# Antibody Fv variants against an HTH arsR-type domain-containing protein

The starting design is an antibody Fv whose heavy and light chain loops sit against helices and adjoining loops of the target, an HTH arsR-type domain-containing protein. All structures and outcomes here are computed predictions that have not been checked by measurement.

Target: MDAQQRNQLAALFHALADPTRLQILEHLKIGEHKVKDLTEHLGLAQSTVSAHLACLRDSELVSVRTQGRASMYSLNDSPQLEQVLSKAGELSRPGITAHHWNEQHPHAEAEK

Starting design: VH: QVQLVQSGAEVKKPGASVKVSCKAFGYTFTSHVIHWVRQAPGQGLEWVGWINPKFGLTNYAQKFQGRVTMTRDTSISTAYMELSRLRSDDTAVYYCARLESSRYSLDIWGQGTMVTVSS VL: DIQMTQSPSSVSASVGDRVTIACRASESIGKTLNWYQQRPGKAPQLLIYAASKLPSGVPSRFSGSGSGTDFTLTINSLQPEDFATYYCQQGLLTILTFGGGTKLEIK

A model of the two together, with the target as the first chain:
């Protein structure tokens, strides 16, 4: 794996490294959504959901289309994403936490 | 018109398998999840599982894990549910239903397929 | 799993009556509750989504209310075509659970 491939993979994992974005992706598994409908079911502010969707779109994990006046978000046609999330779920273990990572990286709290 | 049309009634013996089809008309088949719901005679509705036909992704009710397989053929806009190791309490009408994702609800239902399991 | 309890299991009423059907979830589900109508010999049809929202084409005599664990379907001015069984349903992504049903019989 060369440096360009490493950087691209890291960008993908950064896009996935957020519980809210993972939750959005789970909802999009069942079809496309308006931002308003996602905010209602997630219980989050519309600006927060829109920011997460923009992050996912910028990483090409989701697409947006216009239907009337609404923006409709959907998963990209990528069986590889489904396989990555499935395998990551198999790899994950109870007790994995960001706090463990922060304790092993003593400067993480200074980057607030 | 938007509709789901299911295969005809089946009579099976205990231990056999059944495969029910559900053909979609009037909408883009891959844009909606298909749920399967069954109803034993005189009883209520029981969820079996769903398939996302775009990705082939499935999720099954725990009761049916290991006995049910949901598949699709996108070239003919058709979803399938196969139930194996049939027993008499699998006798039911099996419905397919389309999920309207923005409403999180089943907005279009097939006509149902009666599966009778008898010795 | 979340259990859904409907009451009553059956009700008899006359045309023009107001009928109320209850659905209780074993834990809070917010407003993620749907109602379906099933006429005899027919497939179910969506009646109400998100606890209180009516799809296009559903008569305004139907209304839904509730949040959390307790939900109600109300039929104002009962009509002959409302003779059916009504089911509540919860679930979004992983598990769908239906109530046991309420059979509405017209006197």

Binder residues carry H: (heavy) or L: (light) and are numbered sequentially along each chain. Unprefixed residues belong to the target, so H27 is a target histidine.

At the start, H:V33, H:L99, H:S101, H:Y104 and L:L93 gather around I30, and H:Y104 hydrogen-bonds to H27 and H33. H:N52 and H:K54 hydrogen-bond to the backbone of K29 and L75 respectively, while L:K53 forms a salt bridge with E40. Each step makes one mutation in the template, the best design so far, and is compared with it.

Step 1. L:L93W, in CDR-L3, reduces predicted binding. The leucine lies against E26, H27 and I30, whereas the tryptophan cannot be placed reliably. Its ring may be too bulky for this spot. The template keeps the leucine.

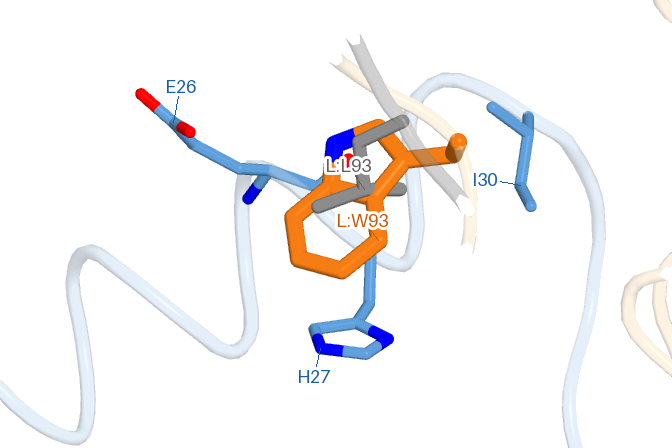
L:L93W beside E26, H27 and I30, with the old side chain in gray, the new one in orange and target residues in blue. Dashes in these pictures mark polar contacts in a single prediction; the description keeps to bonds found in a majority of the models.

Step 2. H:S101V, in CDR-H3, is predicted to make the binder more potent. The serine touches I30 and G31 and hydrogen-bonds with E32 and H33; the valine simply rests on H33. Elsewhere, H:W50 gains contact with I30 and H:L57 with E82, while the H:S102–D37 and H:Y104–H27 hydrogen bonds and the L:K53–E40 salt bridge disappear. The new packing seems to outweigh these polar losses. This variant becomes the template.

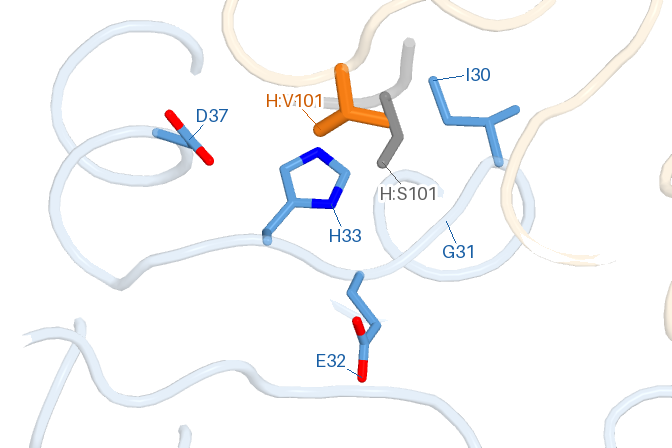
H:S101V with target residues I30, G31, E32, H33 and D37.

Step 3. For H:V101A, the computed binding verdict is unfavorable. Alanine touches I30 and G31 instead of H33, and H:L57 leaves K29, although H:Y104 regains its hydrogen bond to H27. A lone methyl group probably cannot replace the branched valine against H33. Valine stays.

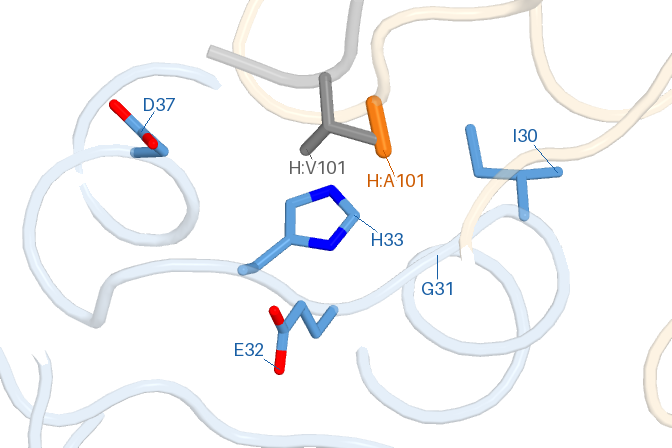
H:V101A beside the target loop from I30 to H33, and D37.

Step 4. The H:V33L variant, in CDR-H1, should bind less tightly than the template. Both side chains reach I30, but with leucine the H:W50–I30 and H:L57–E82 contacts are lost. The longer side chain may displace its CDR-H2 neighbors, and the mutation is dropped.

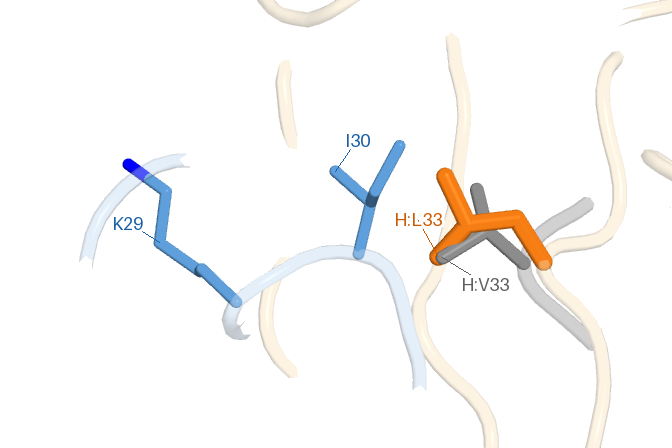
H:V33L beside K29 and I30.

Step 5. The binder bearing L:L93N is predicted to outperform the template. Asparagine gives up the leucine's packing against E26, H27 and I30 and only grazes Q23 and H27, while H:V101 gains contact with I30. Together with step 1, this suggests that less bulk here lets CDR-H3 settle closer. The template now carries H:S101V/L:L93N.

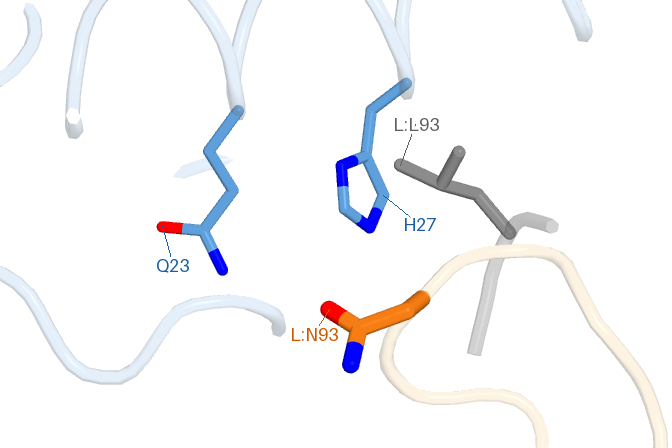
L:L93N near Q23 and H27, with the previous binder superimposed on the new pose.

Step 6. One would expect L:T94R, in CDR-L3, to bind far more weakly than the template. Threonine fits against H27 and I30, but arginine has no well-defined placement. A long, charged side chain probably suits this partly nonpolar patch poorly. Threonine stays.

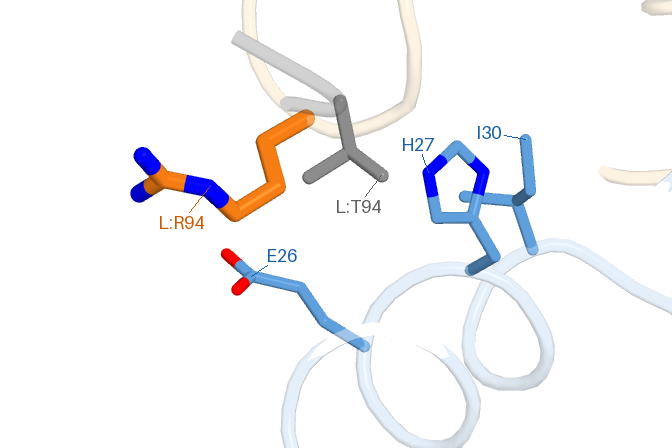
L:T94R beside E26, H27 and I30.

Step 7. Predicted binding after L:L92Y, also in CDR-L3, is about unchanged. The residue's backbone hydrogen bonds to H27 and H41 persist, and tyrosine adds a hydrogen bond to Q23 and contact with L42. However, H:V101 loses I30, which may cancel the gains. The mutation is not carried forward.

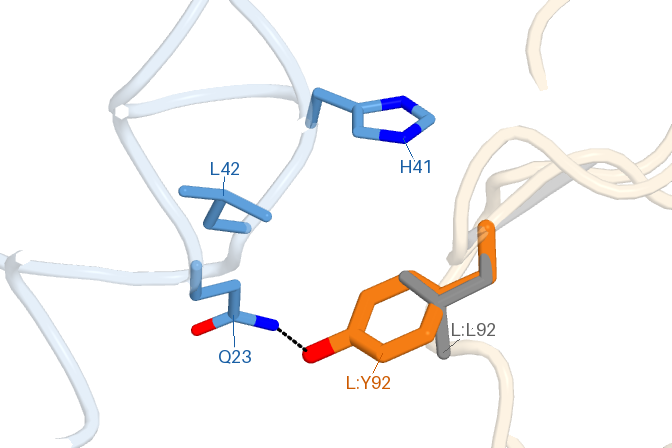
L:L92Y with Q23, H41 and L42.

Step 8. L:T32F, in CDR-L1, raises the binder's modelled potency. Threonine touches only H41, whereas phenylalanine covers E40 as well. L:K31 forms a salt bridge with E40, H:Y104 recovers its hydrogen bond to H27, and L:L92 trades its backbone bond to H27 for packing against H41. The broad ring plausibly seats the light chain better on this helix. The mutation joins the template.

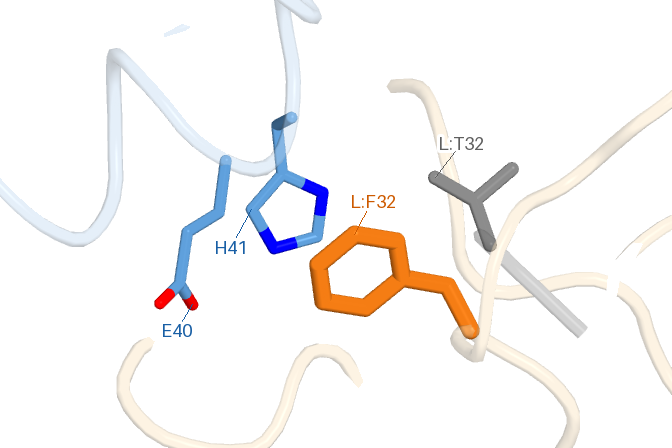
L:T32F beside E40 and H41.

Step 9. For H:N52D, in CDR-H2, the predicted verdict is strongly unfavorable. Asparagine hydrogen-bonds to the K29 backbone, while aspartate hardly reaches that residue. H:F55 also slides from L75, N76 and D77 to S78 and P79. The likely cause is that a carboxylate, unlike an amide, cannot donate a hydrogen bond to a backbone carbonyl. Asparagine stays.

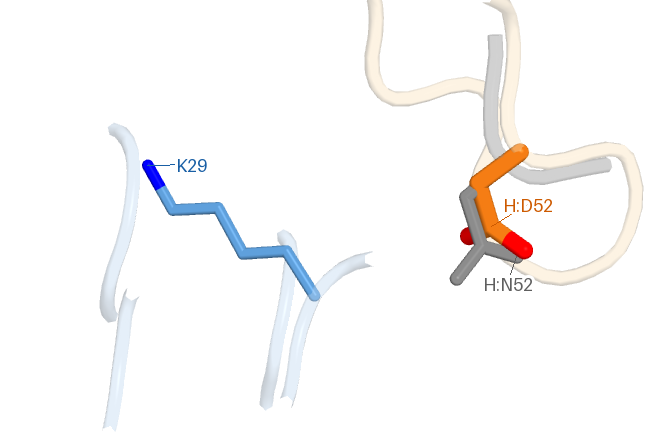
H:N52D beside K29.

Step 10. The L:F32L variant should bind far less tightly than the template. Leucine keeps H41 but misses E40. The H:Y104–H27 hydrogen bond and the H:V101–I30 contact go too, and CDR-H2 shifts toward S78. Hydrophobicity alone appears to be no substitute for the flat ring, which is retained.

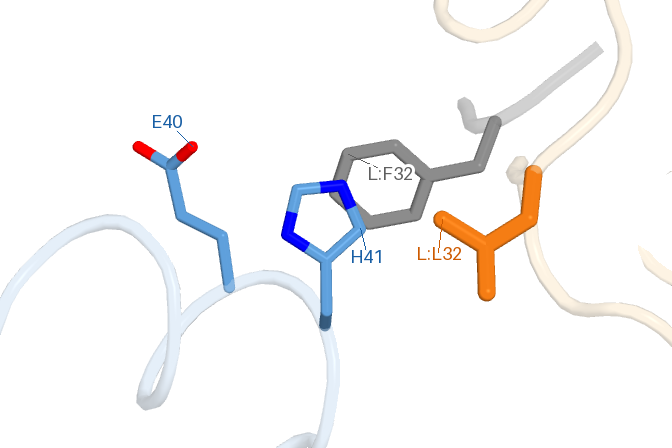
L:F32L with E40 and H41.

Step 11. The binder bearing H:F55L, in CDR-H2, is predicted to perform like the template. Phenylalanine spans L75, N76 and D77, while leucine touches only L75, so the rest of that contact probably adds little. The template is unchanged.

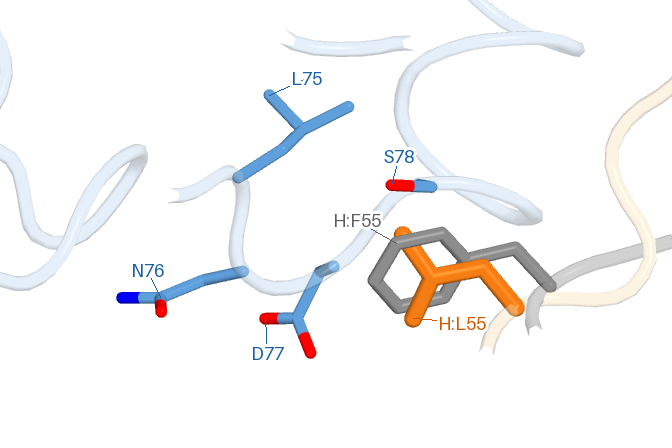
H:F55L along L75, N76, D77 and S78.

Step 12. One would expect H:L57I, in the same loop, to bind about as tightly as the template. Leucine leans on K29 and E82, whereas isoleucine merely brushes them and L75. Close packing here seems dispensable. Leucine stays.

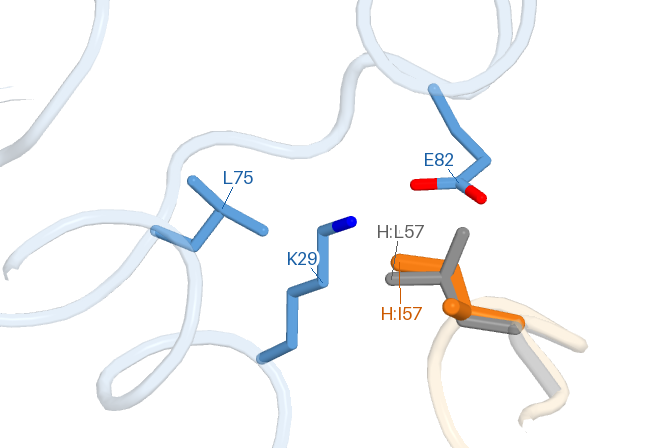
H:L57I near K29, L75 and E82.

Step 13. Predicted binding after H:Y104A, in CDR-H3, is reduced. Tyrosine hydrogen-bonds to H27 and H33 and nestles among them, I30 and H41. Alanine keeps only a glancing contact with H41, and the H:V101–I30 contact and L:K31–E40 salt bridge also vanish. The ring apparently supports its neighbors as well, and it is kept.

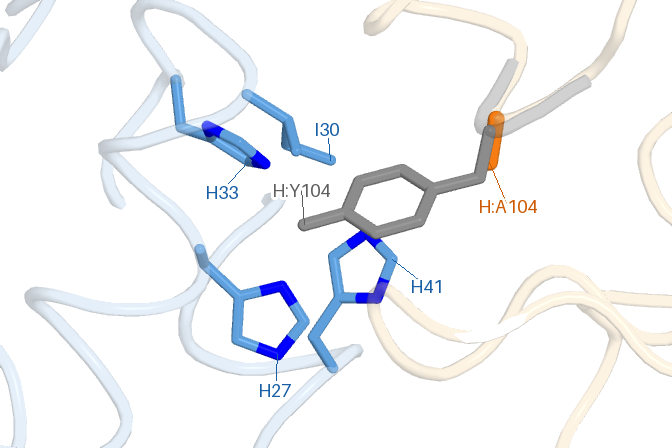
H:Y104A among H27, I30, H33 and H41.

Step 14. H:L99D, also in CDR-H3, is predicted to make the binder far less potent. Leucine presses on I30, which aspartate scarcely meets. H:S102 gains contacts with D37 and H41, but H:F55–L75, H:V101–H33 and the L:K31–E40 salt bridge are lost. Placing a charge beside the nonpolar I30 is probably costly. Leucine stays.

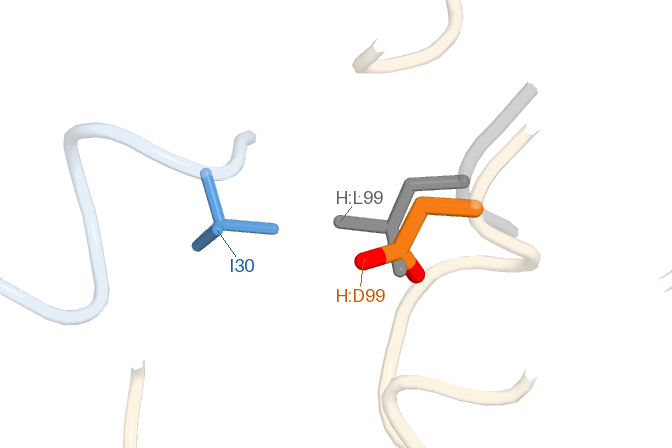
H:L99D beside I30.

Step 15. For H:Y104P, the computed verdict is strongly unfavorable. Proline retains only the packing against H41, and H:V101 loses H33. Since the drop is larger than with alanine, proline's constrained backbone may also distort the loop. The template keeps tyrosine.

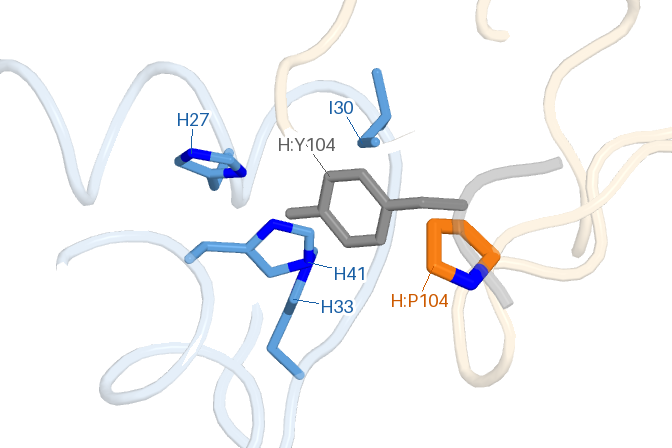
H:Y104P with H27, I30, H33 and H41.

Step 16. The L:F32G variant should bind far less tightly than the template. Without the ring on E40 and H41, this position makes no lasting contact. L:L92 regains its backbone bond to H27, but H:V101–I30, H:Y104–H27 hydrogen bonding and the L:K31–E40 salt bridge are lost. This again suggests that phenylalanine steadies the surrounding interface, and it stays.

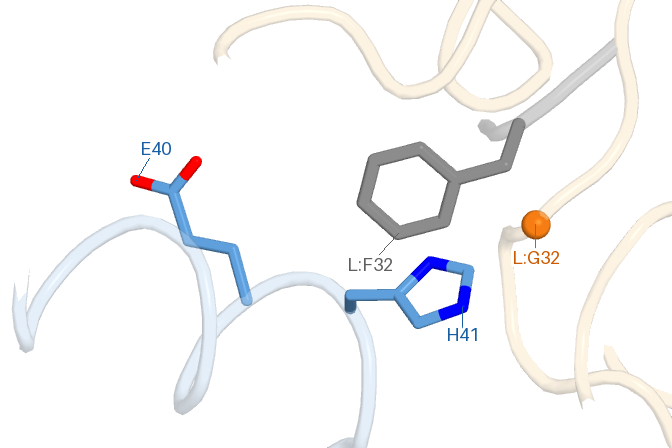
L:F32G near E40 and H41.

Step 17. The binder bearing H:V101Y is predicted to fall far short of the template. Valine sits against I30 and H33, whereas tyrosine contacts only G31. The ring is probably too large for the space that valine fills. The mutation is dropped.

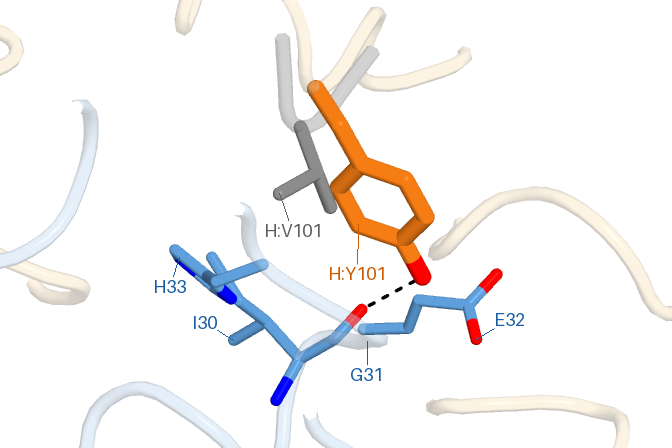
H:V101Y beside I30, G31, E32 and H33.

Step 18. One would expect H:Y104Q to bind far more weakly than the template. Glutamine hydrogen-bonds to H33 and H41 and lies against H41, but lacks tyrosine's contacts with H27 and I30. L:L92 and L:T94 lose packing against H41 and H27 respectively, and CDR-H2 shifts toward S78. Polar contacts seem unable to replace the ring, though the contacts do not clearly explain why the drop exceeds alanine's. Tyrosine stays.

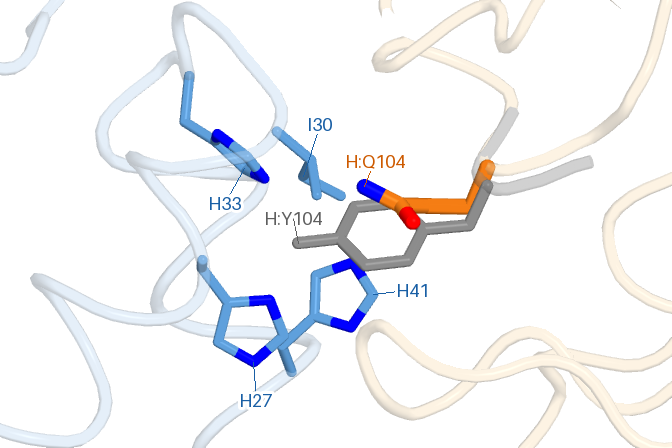
H:Y104Q among H27, I30, H33 and H41.

The best design overall is H:S101V/L:T32F/L:L93N. It is predicted to bind far better than the starting design, and its interface is modelled with confidence.

Final design: VH: QVQLVQSGAEVKKPGASVKVSCKAFGYTFTSHVIHWVRQAPGQGLEWVGWINPKFGLTNYAQKFQGRVTMTRDTSISTAYMELSRLRSDDTAVYYCARLEVSRYSLDIWGQGTMVTVSS VL: DIQMTQSPSSVSASVGDRVTIACRASESIGKFLNWYQQRPGKAPQLLIYAASKLPSGVPSRFSGSGSGTDFTLTINSLQPEDFATYYCQQGLNTILTFGGGTKLEIK

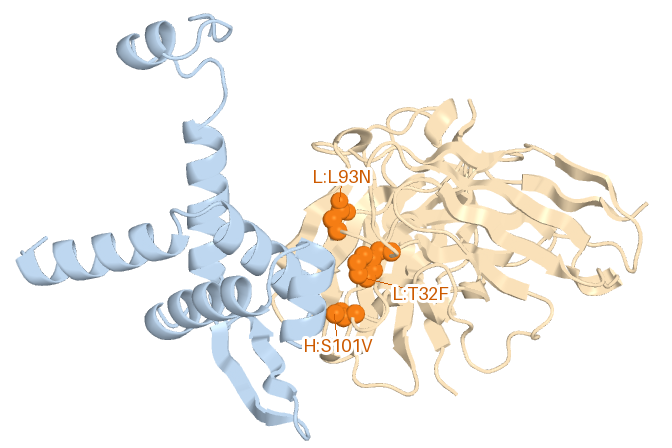
The final complex, with the target in pale blue, the binder in pale orange and the side chains of H:S101V/L:T32F/L:L93N as orange spheres.

The predictions favor a binder that surrounds I30 with snug, uncharged side chains: H:V33, H:W50, H:L99, L:T94 and a small branched residue, H:V101, that also reaches H33. They favor aromatic rings against the target's histidines, with H:Y104 bonding to H27 and H33, and L:F32 covering E40 and H41 beside the L:K31 salt bridge. They also prefer an amide at H:N52 for the K29 backbone and a modest polar residue at L:N93. H:F55, H:L57 and L:L92 each tolerate the one replacement tried.

The changes to avoid, on these predictions, are new charge at H:N52, H:L99 or L:T94, extra bulk at H:V33, H:V101 or L:N93, trimming H:V101, and removing the ring of H:Y104 or L:F32.